# Fitting a Helical Minibinder to a BON Domain-Containing Protein

How does a small helical protein cover a surface that is part oily and part polar? This site, on a bacterial BON domain-containing protein, set two tryptophans and several leucines among serines, an asparagine and charged side chains. Burying the nonpolar groups is favorable, but any polar group that loses its water along the way needs a new partner.

The target sequence was: MSQHTLPEQYIIRVEGHLSASWSEWFEGMMITQTESGETILQGSVEDQAALHGLLAKIRDLNLTIVSVARVKADPPTVLGEQP

The starting minibinder, 66 residues long, was: QIPITARVLRTLYRALFYAYRREGIDAAFEVYLEVRRMASSPEGRRRLERVMERFIREVRARRAAQ

Predicted complex (target, then binder):
Amino acid sequence: MSQHTLPEQYIIRVEGHLSASWSEWFEGMMITQTESGETILQGSVEDQAALHGLLAKIRDLNLTIVSVARVKADPPTVLGEQP
Amino acid sequence: QIPITARVLRTLYRALFYAYRREGIDAAFEVYLEVRRMASSPEGRRRLERVMERFIREVRARRAAQ
């Protein structure tokens, strides 16, 4: 078996501003801010345990979670050129 | 804007040392300022200031021991 599970892309929205310098604290998630004053953490999450770990770190700062979404990347059949 | 609870204070303290060890005191100070800006109340900001004072004191103590 090559892998138990495949990493999935997650987008986690929280209220408030958290700069990209927190990326390593949050397991390397890409961190961006919206103009509406939310923060988006985005990236690959290896499994549910890793997801729960990220959510606990958000809770530890009392940040309000707006949404947690698992997303599929657009299919490579769009002929996307990926590095 | 977040409530500053004991868990937030503990998390800030750890994040301050994480930033300090990786990038130095100026990086830790930026972490503090960001969390202070998140605080929903003046009392929360005072609690954060006390954590920052404790952090600075600990850093000074470690430097003196080196």

Every structure and binding outcome here came from computation, and none was measured in an experiment. Each mutant carried one replacement and was compared with the current lead, the best design up to that point.

## The binder's amino-terminal region and second helix

We begin with V8T, in the binder's first helix, where Val8 had no consistent contact with the target in the starting model. Predicted binding was sharply reduced, and the mutant could not be placed on the target with confidence. Threonine has nearly the shape of valine, so the likely problem was a hydroxyl where a methyl group had been.

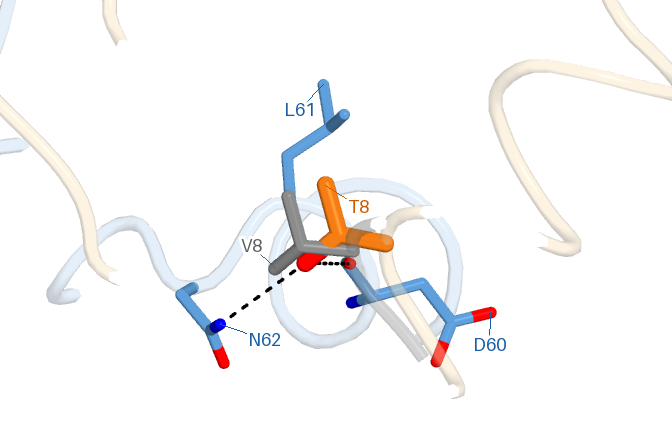
V8T is shown with the old side chain in gray, the new one in orange, and target residues Asp60, Leu61 and Asn62 in blue. Each close-up shows one of several predicted models, with close polar atoms joined by dashes; the discussion ignores those that don't recur across predictions.

R36S replaced an arginine in the binder's second helix that also lacked a regular partner on the target. The modelled interaction got stronger, and this mutant became the current lead. Ser36 made no lasting contact either, but nearby binder Glu34 now rested against target Trp22. The benefit was presumably indirect, and the contacts did not show how it arose.

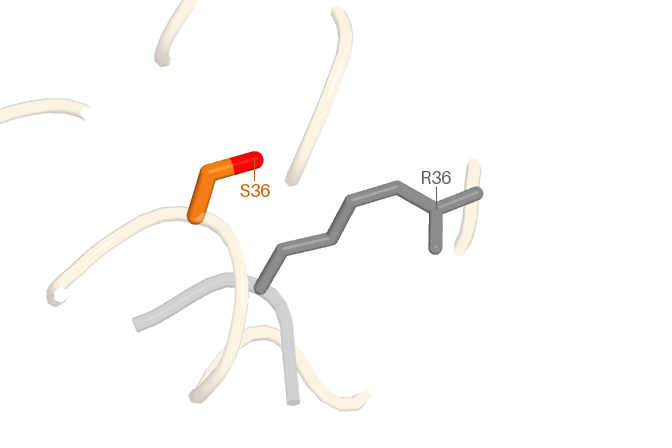
R36S is shown with no target residue close enough to draw.

In the binder's opening loop, Thr5 formed a hydrogen bond with target Asn62, and T5S removed its methyl group while keeping the hydroxyl. The modelled interaction became much weaker. The binder settled in a different position, with Ser5 holding on to nothing on the target. Threonine's branch may have helped aim the hydroxyl at the asparagine.

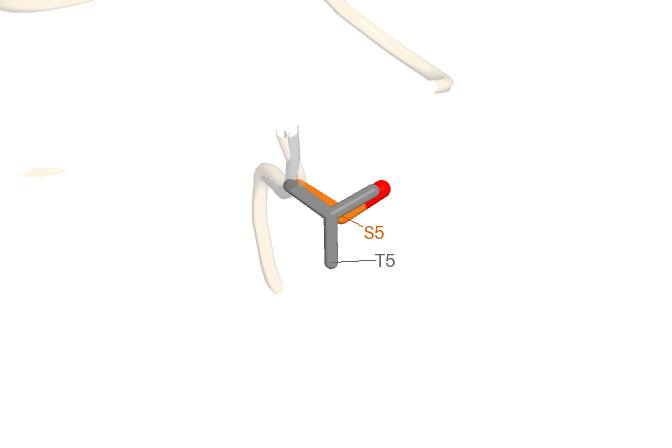
T5S is shown with the old binder laid onto the new pose and no target residue in drawing range.

V8L lengthened Val8, which in the current lead lay against target Leu61 and Asn62. Predicted binding was reduced. Leu8 kept both neighbors, binder Pro3 gained contact with Asn62, and binder Glu34 traded its packing against target Trp22 for hydrogen bonds to that residue and the backbone of target Ser19. Added contacts did not guarantee a better fit, perhaps because leucine was too large here.

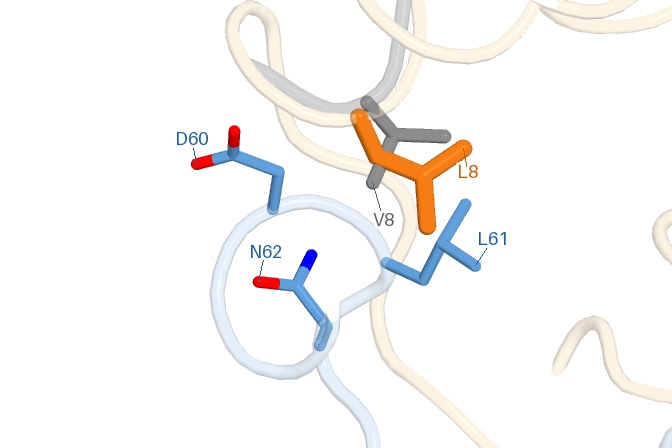
V8L appears beside target Asp60, Leu61 and Asn62.

T5V kept the branched shape of Thr5 but removed the hydroxyl that bonded to target Asn62. The result was a large drop in predicted binding, with no reliable placement of the binder. Taken with the serine mutant, this suggested that neither shape nor hydroxyl was enough alone.

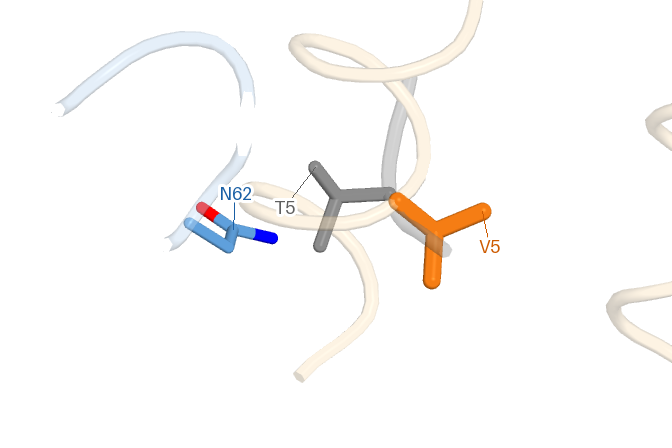
T5V is laid onto the earlier design's pose, next to target Asn62.

V8E put a carboxylate where binder Val8 met target Leu61 and Asn62. The modelled interaction got far weaker. The binder shifted, and Glu8 found no stable partner, probably because burying a charge against leucine is costly. Valine had now outperformed a polar, a larger and a charged alternative.

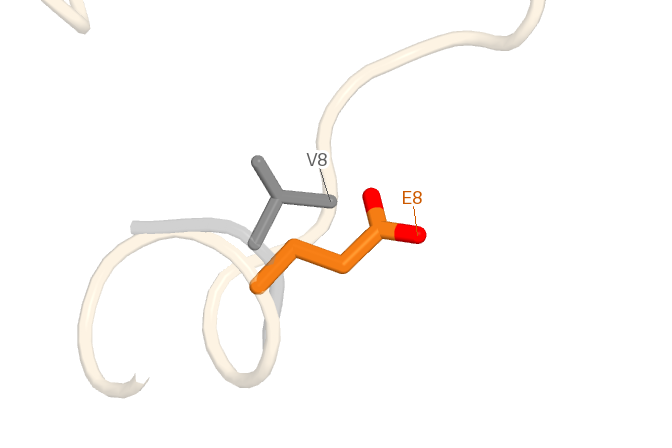
V8E is shown with the old binder superposed on the new pose and no target residue near enough to draw.

## The helices facing the target's tryptophans

Binder Glu34 hydrogen-bonded to target Ser19 and leaned on target Trp22, and E34Y exchanged it for an aromatic residue. Predicted binding fell steeply. The binder adopted another pose in which Tyr34 had no persistent contact. The rigid ring probably could not reproduce the carboxylate's hydrogen-bonding geometry.

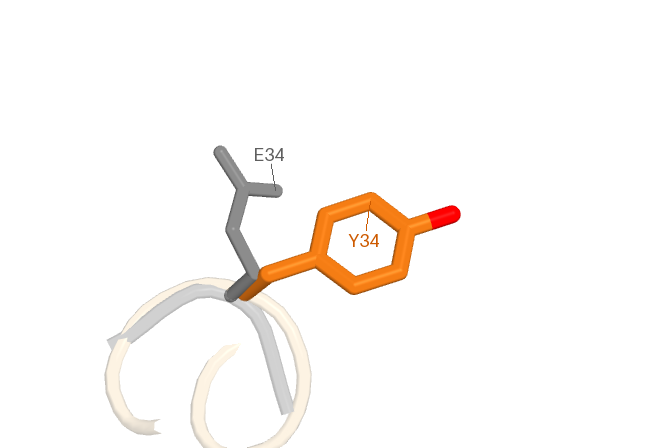
E34Y is shown with the old binder laid onto the new pose and no target residue close enough to include.

E34R reversed the charge of that same neighbor of target Ser19 and Trp22. Predicted binding was essentially unchanged, and the current lead kept its glutamate. The pose differed, however, and Arg34 did not engage the target. The tie may therefore have reflected another way of docking, and it gave no evidence that arginine could do glutamate's job.

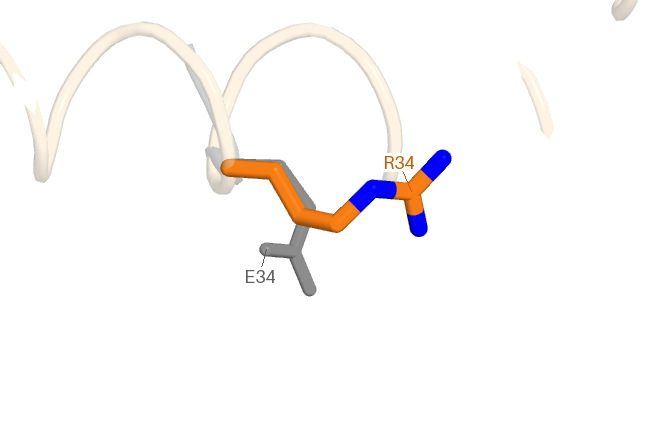
E34R appears with the old binder overlaid on the new pose and no target residue within drawing distance.

On the binder's first helix, Ala15 sat against target Trp22 and Trp25. With A15T, the modelled interaction got weaker. The binder moved, leaving Thr15 without a regular contact. A branched, polar side chain may have fitted poorly against the rings, and threonine is also less favorable than alanine in a helix.

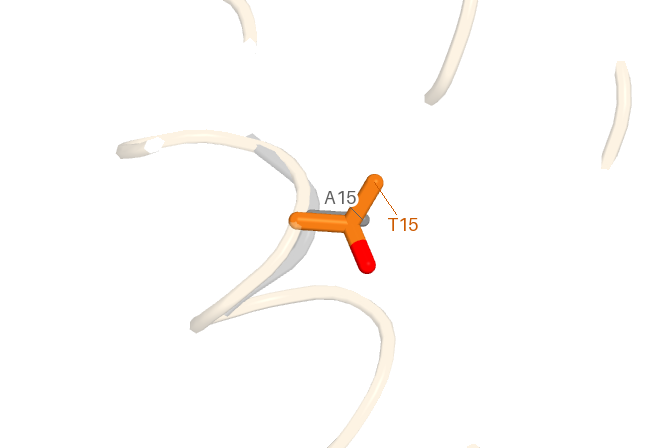
A15T is shown with the old binder laid onto the new pose and no target residue nearby to draw.

Next door, binder Arg14 lay along target Trp25 and formed a salt bridge with target Asp60. R14W reduced predicted binding. The new tryptophan only grazed Trp25 and had no charge to offer Asp60, so losing the salt bridge and some packing was the likely cost.

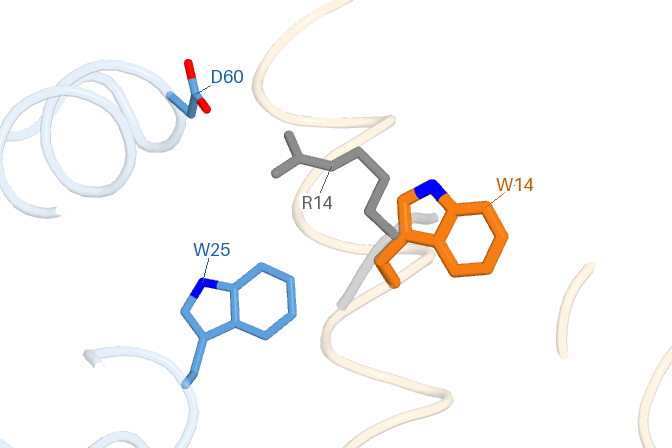
R14W is drawn with target Trp25 and Asp60.

## Across the target, from Asn62 to Ser19

Back in the binder's opening loop, T5L put leucine in place of the threonine that bonded to target Asn62. The modelled interaction weakened greatly, and no trustworthy pose emerged. Leucine's side chain cannot form that hydrogen bond, and all three replacements here pointed to a need for a hydroxyl on a small, branched frame.

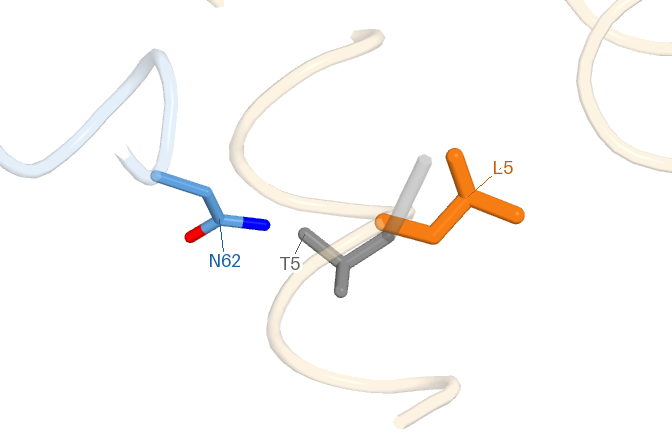
T5L is laid onto the earlier design's pose, with target Asn62 drawn.

V31L added one carbon to a residue of the binder's second helix that touched target Trp22. Predicted binding improved greatly, and the replacement joined R36S in the current lead. Leu31 kept the tryptophan contact and also reached target Ser21. Its extra length probably let it cover more surface, and leucine's greater preference for helices may have helped.

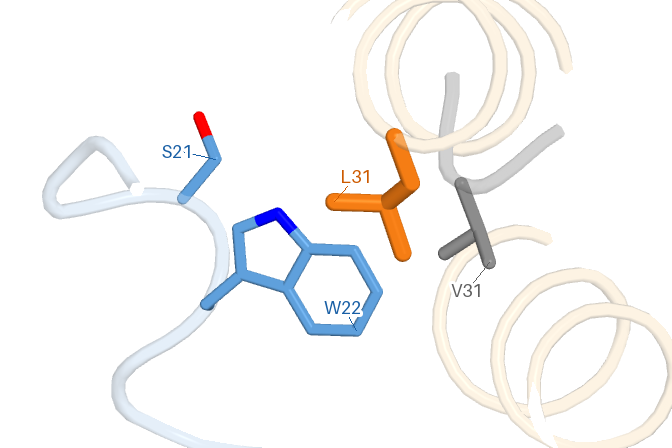
V31L appears with target Ser21 and Trp22.

One helical turn along, E34D shortened the binder's acidic side chain that contacted target Ser19 and Trp22. The modelled interaction got stronger, and this replacement was carried forward too. Asp34 nestled against target Leu18, Ser19 and Trp22, with hydrogen bonds to Trp22 and to both the side chain and backbone of Ser19. Elsewhere, binder Leu12 gained contact with target Trp22, and binder Met38 with target Gly16. Since the charge was the same, the shorter tether probably positioned the carboxylate better and let the surfaces draw closer.

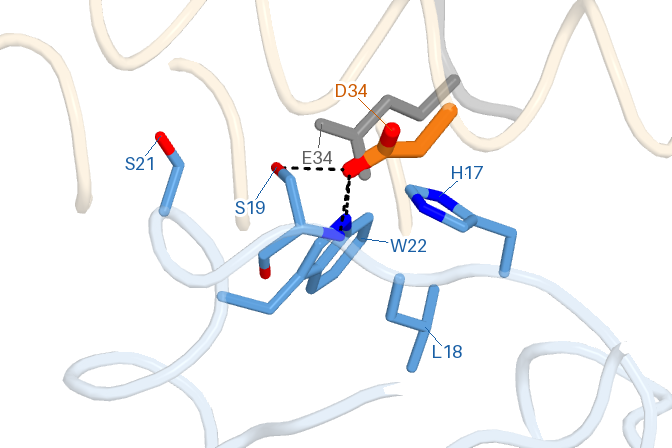
E34D is shown among target His17, Leu18, Ser19, Ser21 and Trp22.

A15F placed an aromatic ring where binder Ala15 met target Trp22 and Trp25. Predicted binding was greatly reduced. Phe15 touched both tryptophans and target Leu61 as well, but binder Leu12 lost its contact with Trp22. The ring may have propped the surfaces apart, and as with threonine, there seemed to be little room beyond a methyl group.

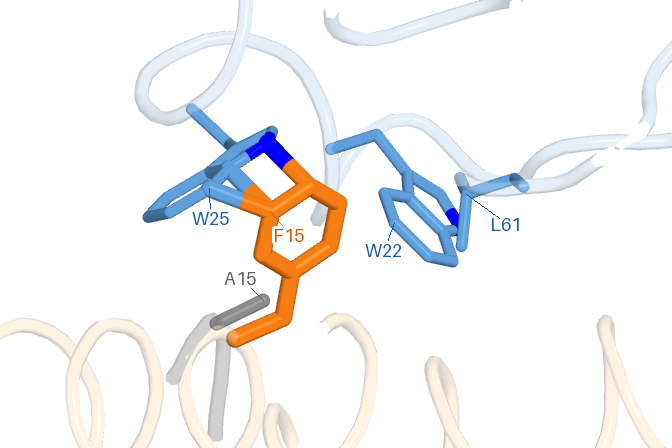
A15F is drawn with target Trp22, Trp25 and Leu61.

D34V swapped in a nonpolar side chain for the aspartate that touched target Leu18 and hydrogen-bonded to target Ser19 and Trp22. The modelled interaction became far weaker, and the binder's position was left uncertain. Valine is similar in size, so the missing hydrogen bonds were the most plausible cause.

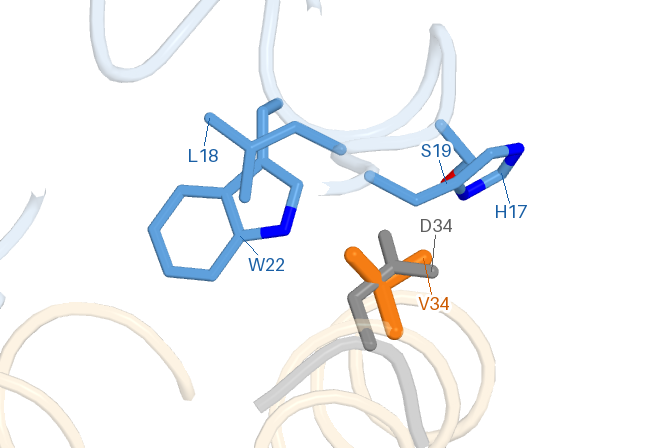
D34V is laid onto the earlier design's pose, beside target His17, Leu18, Ser19 and Trp22.

## The surface around the tryptophan pair

R14W came up again, now in a current lead whose Arg14 only brushed target Trp25. This time predicted binding stayed about level, and arginine was retained. Trp14 made the same glancing contact. With no salt bridge from this position to target Asp60, there was apparently little to lose, a reminder that a replacement's effect depends on the design around it.

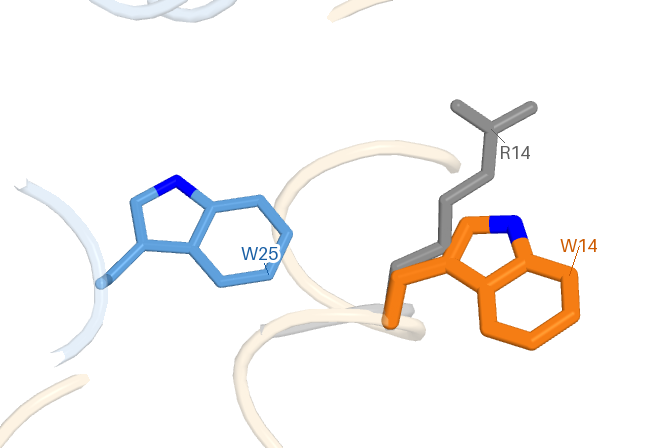
R14W is shown beside target Trp25.

M38H changed the methionine in the binder's second helix that lay against target Gly16 and Leu63. A large reduction in predicted binding followed. His38 made no sustained contact, and binder Leu12 came away from target Trp22. A flexible, nonpolar chain probably followed this surface in a way that a rigid, polar ring could not.

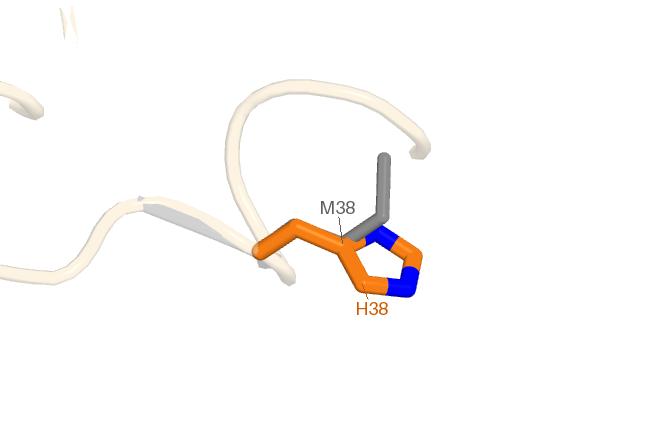
M38H is shown with the old binder laid onto the new pose and no target residue close enough to draw.

L31E introduced a charge where binder Leu31 covered target Ser21 and Trp22. The modelled interaction was about as strong as before, and leucine stayed. Glu31 reached both residues, presumably using its methylene groups. This suggested that leucine's advantage over valine lay more in reach or helix preference than in hydrophobicity.

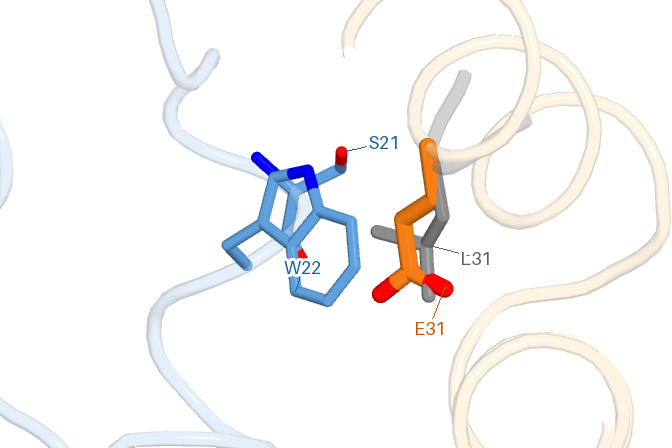
L31E appears next to target Ser21 and Trp22.

On the binder's first helix, Y18E replaced a tyrosine resting on target Glu24 and Trp25. Predicted binding was practically unchanged, so the current lead stood. Glu18 kept the contact with Trp25 and lost the one with Glu24, which implied that the aromatic ring was not essential.

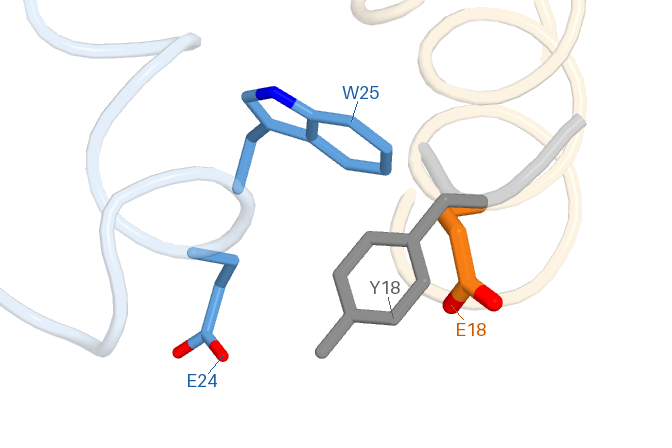
Y18E is drawn with target Glu24 and Trp25.

## The whole interface

The best design of the series was V31L+E34D+R36S, with a confidently modelled interface and predicted binding far above that of the start. Its sequence was: QIPITARVLRTLYRALFYAYRREGIDAAFELYLDVSRMASSPEGRRRLERVMERFIREVRARRAAQ

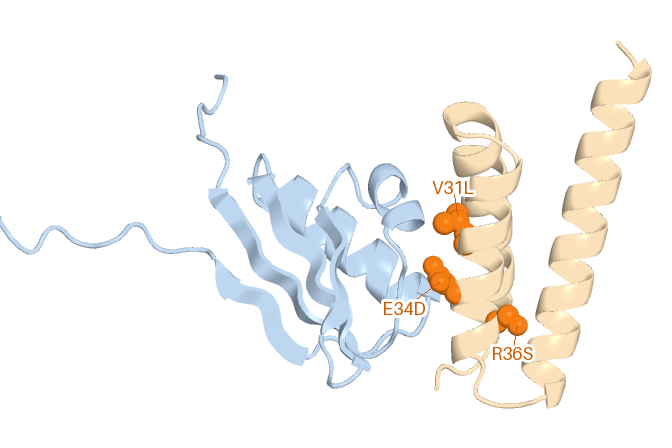
The whole final complex is shown with the target in pale blue, the binder in pale orange, and the side chains that differ from the start as orange spheres.

So what did this target want from a binder? Around target Trp22, the predictions favored a close fit: aspartate at binder position 34 to hydrogen-bond with Ser19 and Trp22, a side chain at 31 long enough to reach Ser21, and a small alanine at 15 against both tryptophans. Binder Leu12 and Val35 completed that packing, though neither was varied.

Toward target Leu61, Asn62 and Leu63, the predictions favored a hydrogen-bonding threonine at binder position 5, a compact nonpolar valine at 8 and a flexible methionine at 38. Binder Arg7 and Arg22 formed modelled salt bridges with target Asp60 and Glu24, respectively, but their worth was untested. Away from direct contact, serine was preferred to arginine at binder position 36.

In the final design, positions 18 and 31 tolerated glutamate, and 14 tolerated tryptophan. What the predictions argued against was extra bulk at 8 or 15, polar side chains at 8 or 38, tyrosine or valine at 34, and giving up either the hydroxyl or the branch of Thr5.